User: The target is a DUF3368 domain-containing protein: MTLVFDSTPLIYLSKVGLSWIFKELPVEMLIPKTVFEEVVTKGKKRGDADAFVIDELVKDKIINVVEVASEFKRTFEGLNAELHPGEIDVLALASAKGAIAIFDESIAREVGDILGIKTHGTFYLIFSMVKKGKLSKKEAKNKVDEMIKKGWRIRHERYLEFMELLERTEE
The starting design is a 79-residue minibinder: QLTHEEVIKNLLILIRITKDEEDREELRKIFIRKVEERSKEFTEEEKRILRRIIRKALRTTGGRYADVLRELLREVDSQ

Computed backbone of the complex, before any changes:
């Protein structure tokens, strides 16, 4: 199984001290070069602590940077009006690799679903750690609330779905 | 009149507001074909499907979305 990440999951998991999750996932993890540039290159210029955290994961080969071939990008160029360049590259890379795309933006996830590209959000990663007993339900709730406080934008329906799913889960 | 990119955008909006599952599935097939082929041209069958679904949606859709749907309908009718 291979995961391809958009910027948002990388940034916000790192901001709340959950970047260790990337070391606990027994899967191949990729980001497009555009995502690396947004999170790491630009983030370091701003002095963002999360940029340095993600850069270390890349240096340690936990997350691998992939340049998306231009023919795959051309297939998705019609989506420029609806999606950011990073989201287009995540979809293109996920399609090319048969991977799961991880992004939180609802339009990008809907487009992935329409195109038959499997998608999940940041909640998927957090919930997987609760199921493994590596994160308690209380810690997961606190971390999600902290992410929202720090600027993570999530639809109310997604938040309610996660909290309901979390409540049903036995520790 | 619409570019390929604008056709894709308008199709996505139509899918988002369409609740009937059979209609959504027909729209998904059209959307996938447009994305993969990079062509704004609809087949005659696709035009019939789009006209039906767009007109149905316009009965309950107002504002900016109604303008988008009218643009898409004009594109379908102009081909």
């Amino acid at each position: 199984m291979t995961l391809v990440f958009d910027s948002t999951p990388l940034i916000y998991l790192s901001k709340v001290g959950l970047s260790w999750i990337f070391k606990e996932l027994p899967v191949e993890m990729l980001i497009p070069k555009t995502v690396f540039e947004e999170v790491v290159t630009k983030g370091k210029k701003r002095g963002d602590a999360d940029a340095f955290v993600i850069d270390e994961l890349v240096k340690d080969k936990i997350i691998n940077v992939v340049e998306v071939a231009s023919e795959f990008k051309r297939t998705f160029e019609g989506l420029n009006a609806e999606l950011h360049p990073g989201e287009i590259d995540v979809l293109a890379l996920a399609s090319a690799k048969g991977a799961i795309a991880i992004f939180d933006e609802s339009i990008a996830r809907e487009v992935g679903d329409i195109l038959g590209i499997k998608t999940h959000g940041t909640f998927y990663l957090i919930f997987s750690m609760v199921k493994k007993g590596k994160l308690s339900k209380k810690e997961a709730k606190n971390k999600v609330d902290e992410m929202i406080k720090k600027g993570w934008r999530i639809r109310h329906e997604r938040y309610l779905e996660f909290m309901e799913l979390l409540e049903r889960t036995e520790e | 009149q619409l570019t390929h990119e604008e056709v894709i955008k308008n199709l996505l909006i139509l899918i988002r507001i369409t609740k009937d599952e059979e209609d959504r599935e027909e729209l998904r097939k059209i959307f996938i074909r447009k994305v993969e082929e990079r062509s704004k041209e609809f087949t005659e069958e696709e035009k019939r499907i789009l006209r039906r679904i767009i007109r149905k949606a316009l009965r309950t859709t107002g504002g900016r979305y109604a303008d988008v749907l009218r643009e898409l309908l004009r594109e379908v009718d102009s081909q």
What does the site look like?

Reply: It spans two helical stretches of the target, Arg74 to Asn80 and Ile107 to Leu115, plus loop residues Ala81 and Glu82. Nothing here is measured: every structure and every effect on binding is a model's prediction. The starting binder cannot be placed on the target with confidence.

User: What does L12K do in the binder's first helix?

Reply: Predicted binding is weaker, so the starting design remains the incumbent, the best so far. A positive charge replaces a hydrophobic side chain, but neither version docks reliably, so contacts cannot explain the result.

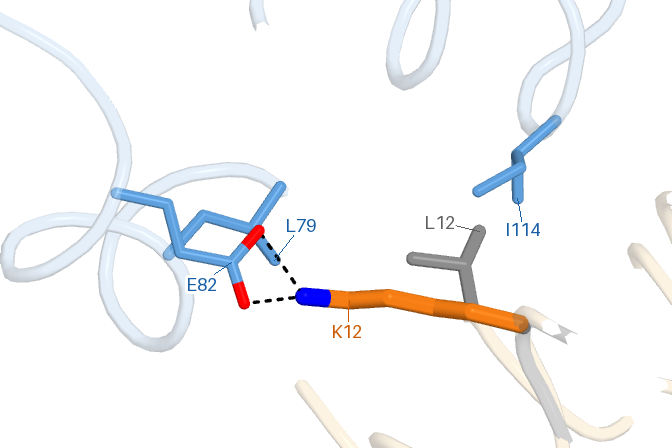
L12K near target Leu79, Glu82 and Ile114, with the old binder overlaid on the new pose, the old side chain gray, the new orange and target residues blue. Throughout, dashed lines are the polar contacts of just the one model drawn; the text follows the consensus of the predictions, so the two can differ.

User: And I8L, in the same helix?

Reply: The modelled interaction gets stronger, and this becomes the incumbent. The binder now has a defined position, with its Leu8 against target Gly78. Glycine leaves the helix backbone exposed, and leucine, branching farther out than isoleucine, may cover that shallow surface better.

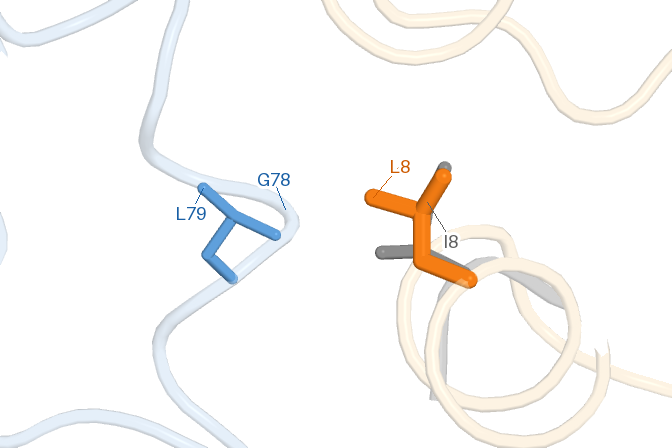
I8L beside target Gly78 and Leu79.

User: What about R38D, in a binder loop?

Reply: Predicted affinity falls sharply. Binder Arg38 rests against target Arg74 and Thr75 despite the neighboring positive charges. Aspartate might seem a natural partner for Arg74, yet the binder loses its defined placement. The long side chain's packing may matter more than charge matching.

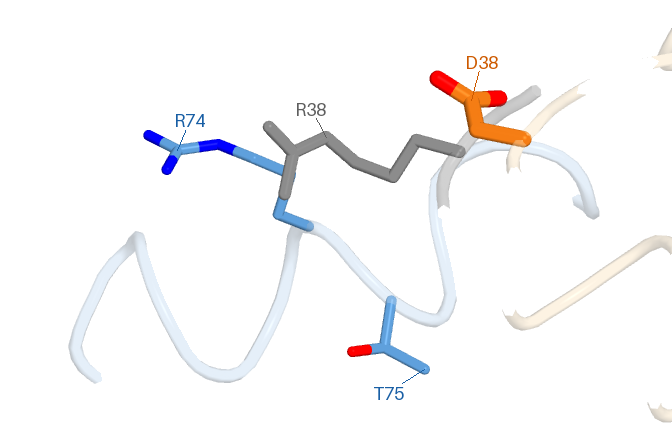
R38D with target Arg74 and Thr75.

User: How does E5I fare, near the start of the first helix?

Reply: It is computed to be strongly unfavorable. Binder Glu5 lies against target Gly78, whereas the isoleucine variant has no dependable pose. A branched, nonpolar side chain may fit poorly here.

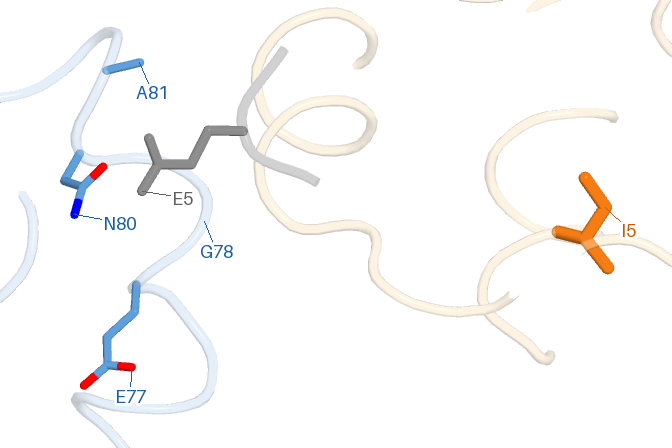
E5I overlaid on the earlier design's pose, with target Glu77, Gly78, Asn80 and Ala81.

User: What happens with L8R?

Reply: Predicted binding is much weaker. Binder Leu8's contact with target Gly78 gives way to an uncertain placement, perhaps because a long, charged group is hard to accommodate so close to the target helix.

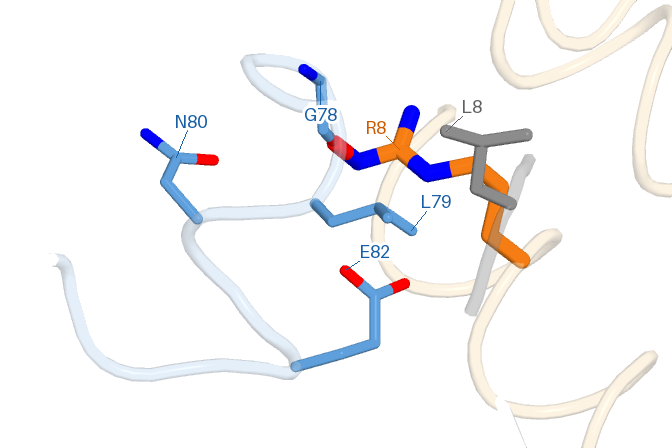
L8R near target Gly78, Leu79, Asn80 and Glu82.

User: And E5S?

Reply: Predicted affinity rises substantially, and the incumbent now carries I8L+E5S. Binder Ser5 keeps glutamate's contact with target Gly78 and adds a hydrogen bond to Asn80, while binder Lys9 gains contact with target Ala81. A small hydroxyl-bearing residue plausibly lets the helix settle closer while supplying a polar partner.

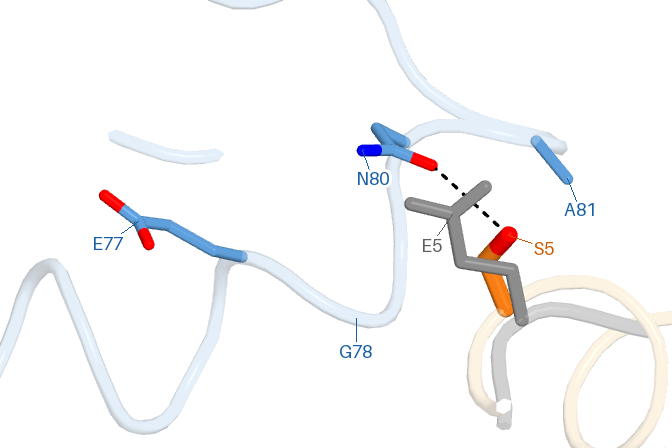
E5S among target Glu77, Gly78, Asn80 and Ala81.

User: What does R16K do, farther along that helix?

Reply: The modelled interaction gets weaker. Binder Arg16 forms a salt bridge with target Glu110, which lysine only grazes. Binder Ser5 also trades its packing against target Gly78 for a hydrogen bond to that residue's backbone. Since the charge is unchanged, arginine's reach and broad tip probably matter.

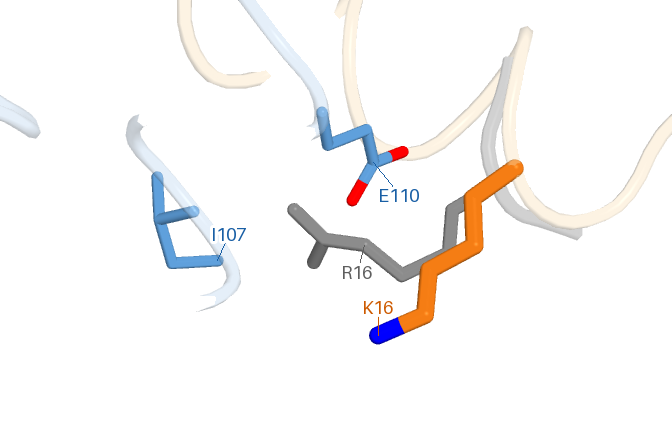
R16K beside target Ile107 and Glu110.

User: How about I32L, in the binder's second helix?

Reply: This substitution is predicted to weaken binding. The side chain moves from target Ile114 to Leu115, and binder Arg28 gains a salt bridge to target Asp113. Those contacts do not readily explain the loss, and Ile32 stays.

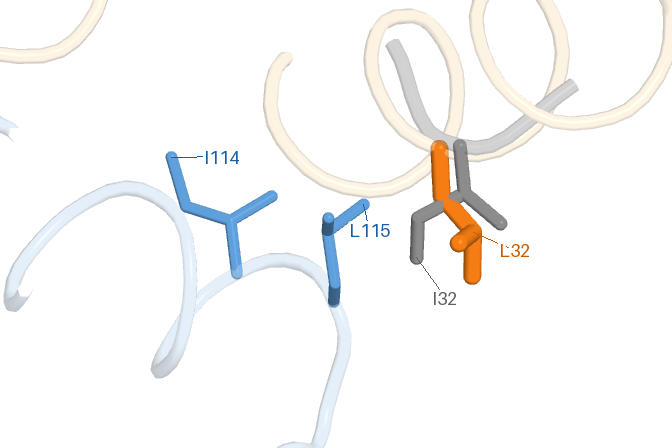
I32L with target Ile114 and Leu115.

User: What comes of L12V?

Reply: Predicted affinity falls steeply. Binder Leu12 touches target Glu82 and Val111, while valine meets Glu110 and Ile114 instead. Binder Ser5 loses its packing on target Gly78 and its bond to Asn80, and binder Lys9 leaves target Ala81. Binder Arg16 also nears the like-charged target Arg155.

New contacts, from binder Leu8 to target Leu79 and a salt bridge from binder Arg38 to target Glu77, do not compensate. The shorter side chain seems to shift the whole interface.

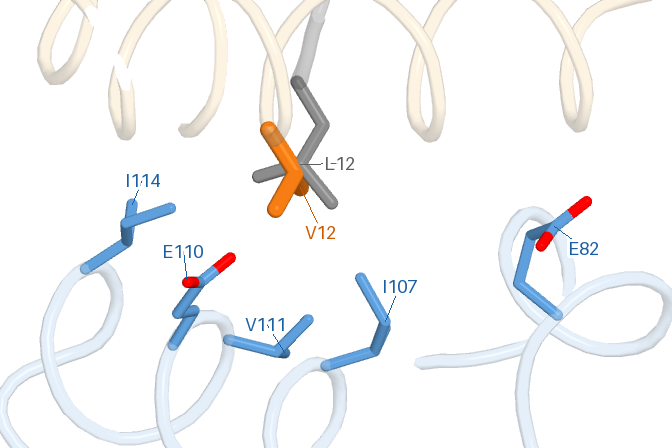
L12V among target Glu82, Glu110, Val111 and Ile114.

User: And I32F?

Reply: The modelled interaction gets far weaker. Binder Ile32 sits against target Ile114, but with phenylalanine no reliable arrangement emerges. The rigid ring may be too bulky for this hydrophobic patch.

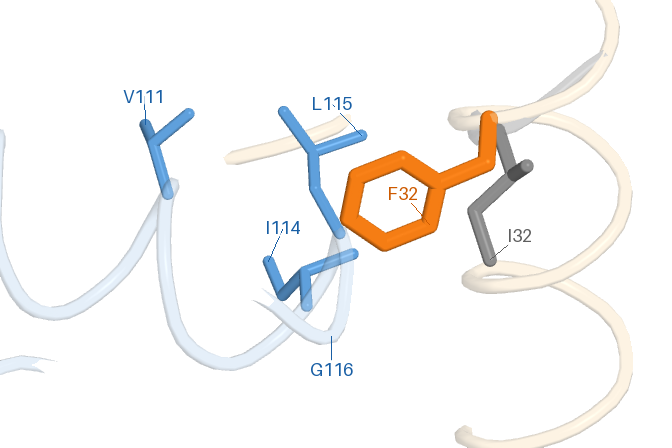
I32F superimposed on the earlier design's pose, near target Val111, Ile114 and Leu115.

User: What does the L8S trial show?

Reply: It is predicted to weaken binding greatly. Without binder Leu8 against target Gly78, the docking becomes uncertain. Serine is presumably too small and polar to cover that surface.

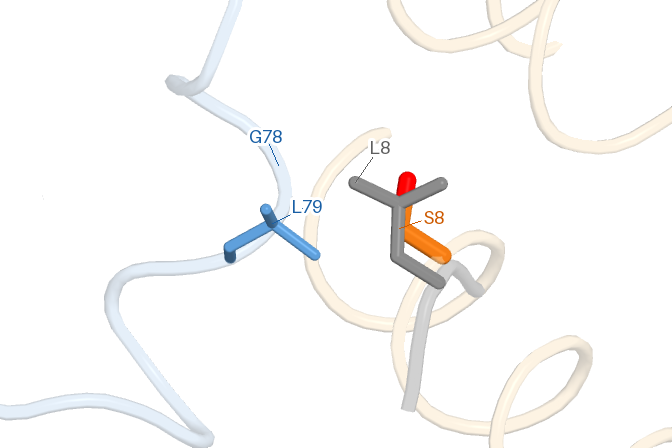
L8S next to target Gly78 and Leu79.

User: How does L12G turn out?

Reply: Predicted binding is far weaker. Glycine removes the side chain that meets target Glu82 and Val111, and the binder has no settled position. Its flexibility may also destabilize the first helix.

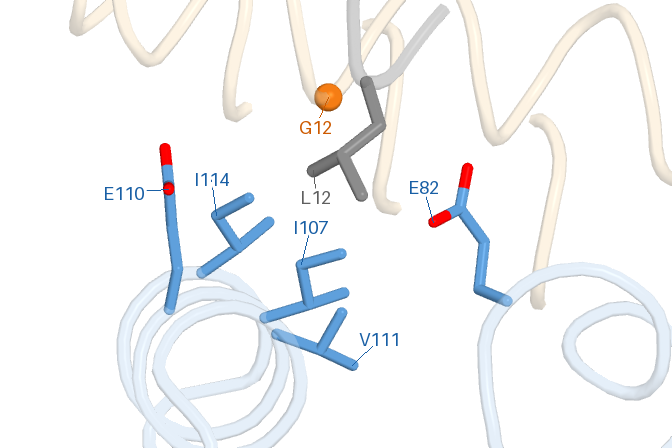
L12G with target Glu82, Glu110, Val111 and Ile114.

User: What about R38Y?

Reply: It is computed to be highly unfavorable. In the incumbent, binder Arg38 lies along target Arg74 and Thr75 and hydrogen-bonds to the latter. Tyrosine contacts Glu77 instead. Binder Ser5 gains a bond to the target's Gly78 backbone and binder Leu8 reaches target Leu79, but apparently neither makes up for arginine's contacts.

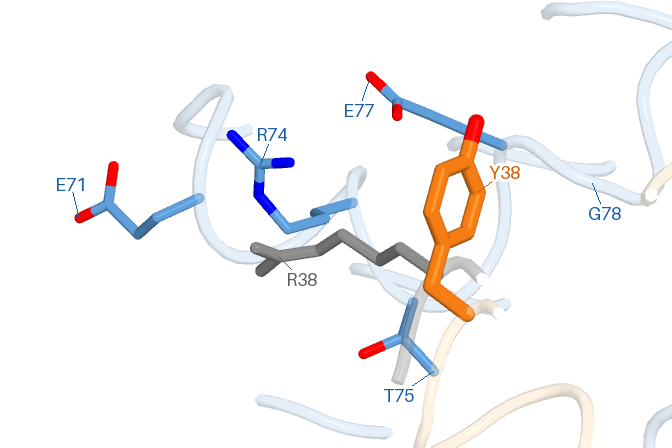
R38Y near target Arg74, Thr75 and Glu77.

User: And R38G?

Reply: Predicted affinity falls. Glycine makes no lasting contact in place of those with target Arg74 and Thr75, and binder Ser5 switches from packing on target Gly78 to bonding with its backbone. The loss is milder than with tyrosine, suggesting that an ill-suited side chain costs more here than none.

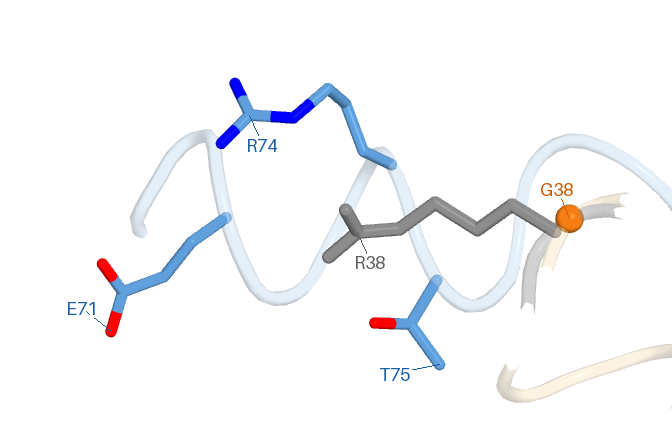
R38G beside target Glu71, Arg74 and Thr75.

User: What does K9M do in the first helix?

Reply: The modelled interaction gets much weaker. Binder Lys9 lies across target Ala81 and Glu82, while methionine keeps only Glu82. Binder Ser5 gains the bond to the target's Gly78 backbone and binder Leu8 touches target Leu79, but binder Arg38 loses its packing on target Thr75. Lysine's charge may suit the acidic Glu82, although no salt bridge is predicted.

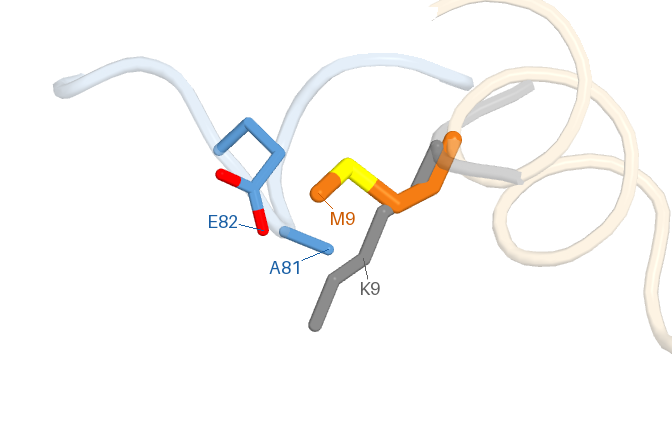
K9M with target Ala81 and Glu82.

User: How does R16H fare?

Reply: Predicted affinity falls a long way. Binder Arg16's salt bridge to target Glu110 is replaced by an uncertain pose. Histidine is shorter and mostly neutral, so it probably cannot sustain that pairing.

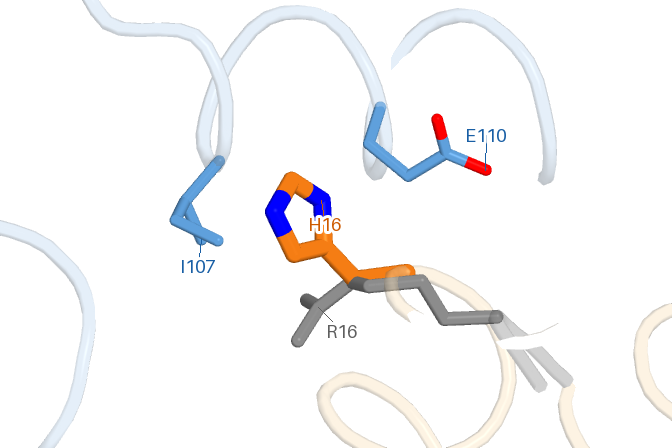
R16H near target Ile107 and Glu110.

User: And L12H?

Reply: Predicted binding is much stronger, making this the incumbent. Binder His12 retains leucine's contacts with target Glu82 and Val111, adds Glu110 and Ile114, and hydrogen-bonds to both glutamates. Binder Ile32 also gains contact with target Leu115. The ring seems well matched to this mixed surface, offering a flat face to the hydrophobic residues and nitrogens to the acidic ones.

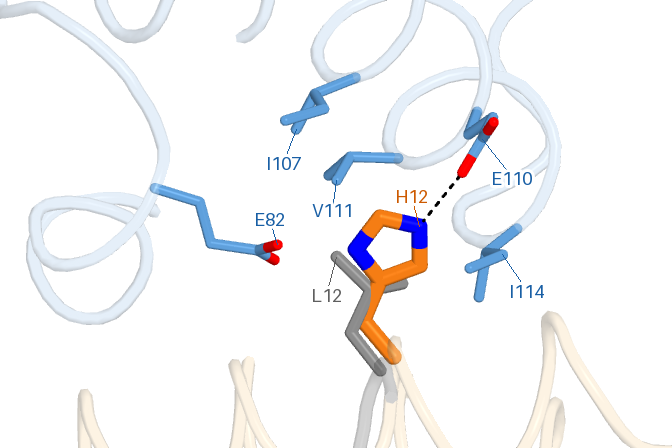
L12H among target Glu82, Glu110, Val111 and Ile114.

User: Which design is best overall?

Reply: The one carrying E5S+I8L+L12H, with a confidently modelled interface and far stronger predicted binding than the start: QLTHSEVLKNLHILIRITKDEEDREELRKIFIRKVEERSKEFTEEEKRILRRIIRKALRTTGGRYADVLRELLREVDSQ

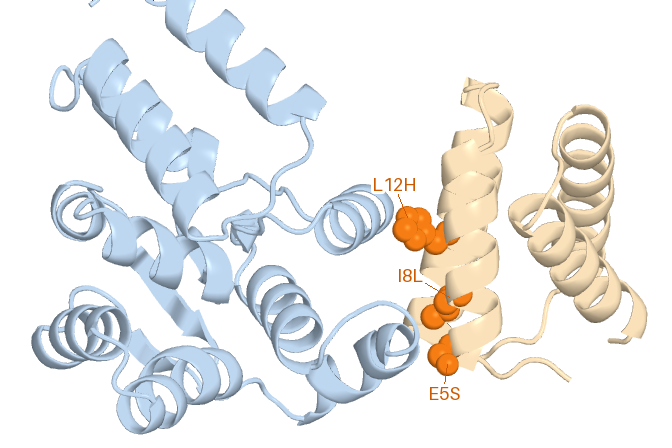
The whole final complex, with the target pale blue, the binder pale orange and the side chains from E5S+I8L+L12H as orange spheres.

User: What does this target want from a binder?

Reply: Along the binder's first helix, the predictions favor a small hydrogen-bonding Ser5 by target Asn80, Leu8 over target Gly78, and Lys9 across target Ala81 and Glu82. They also favor His12, whose polar ring links target Glu82 and Glu110, and the long, positive Arg16 paired with target Glu110.

The second helix supplies mostly hydrophobic packing. Binder Phe31, Ile32 and Val35 together cover target Thr75, Phe76, Leu79, Ile114 and Leu115, while binder Arg28 and first-helix Ile15 also meet Ile114. Of these binder positions only 32 is varied, and isoleucine is preferred to leucine or phenylalanine. In the loop, binder Arg38 is favored against target Arg74 and Thr75 despite the like charge.

The predictions argue against isoleucine at binder position 5, arginine or serine at 8, methionine at 9, lysine, valine or glycine at 12, and shorter replacements for Arg16. They also disfavor aspartate, tyrosine or glycine at 38, where fit appears to count for more than charge alone.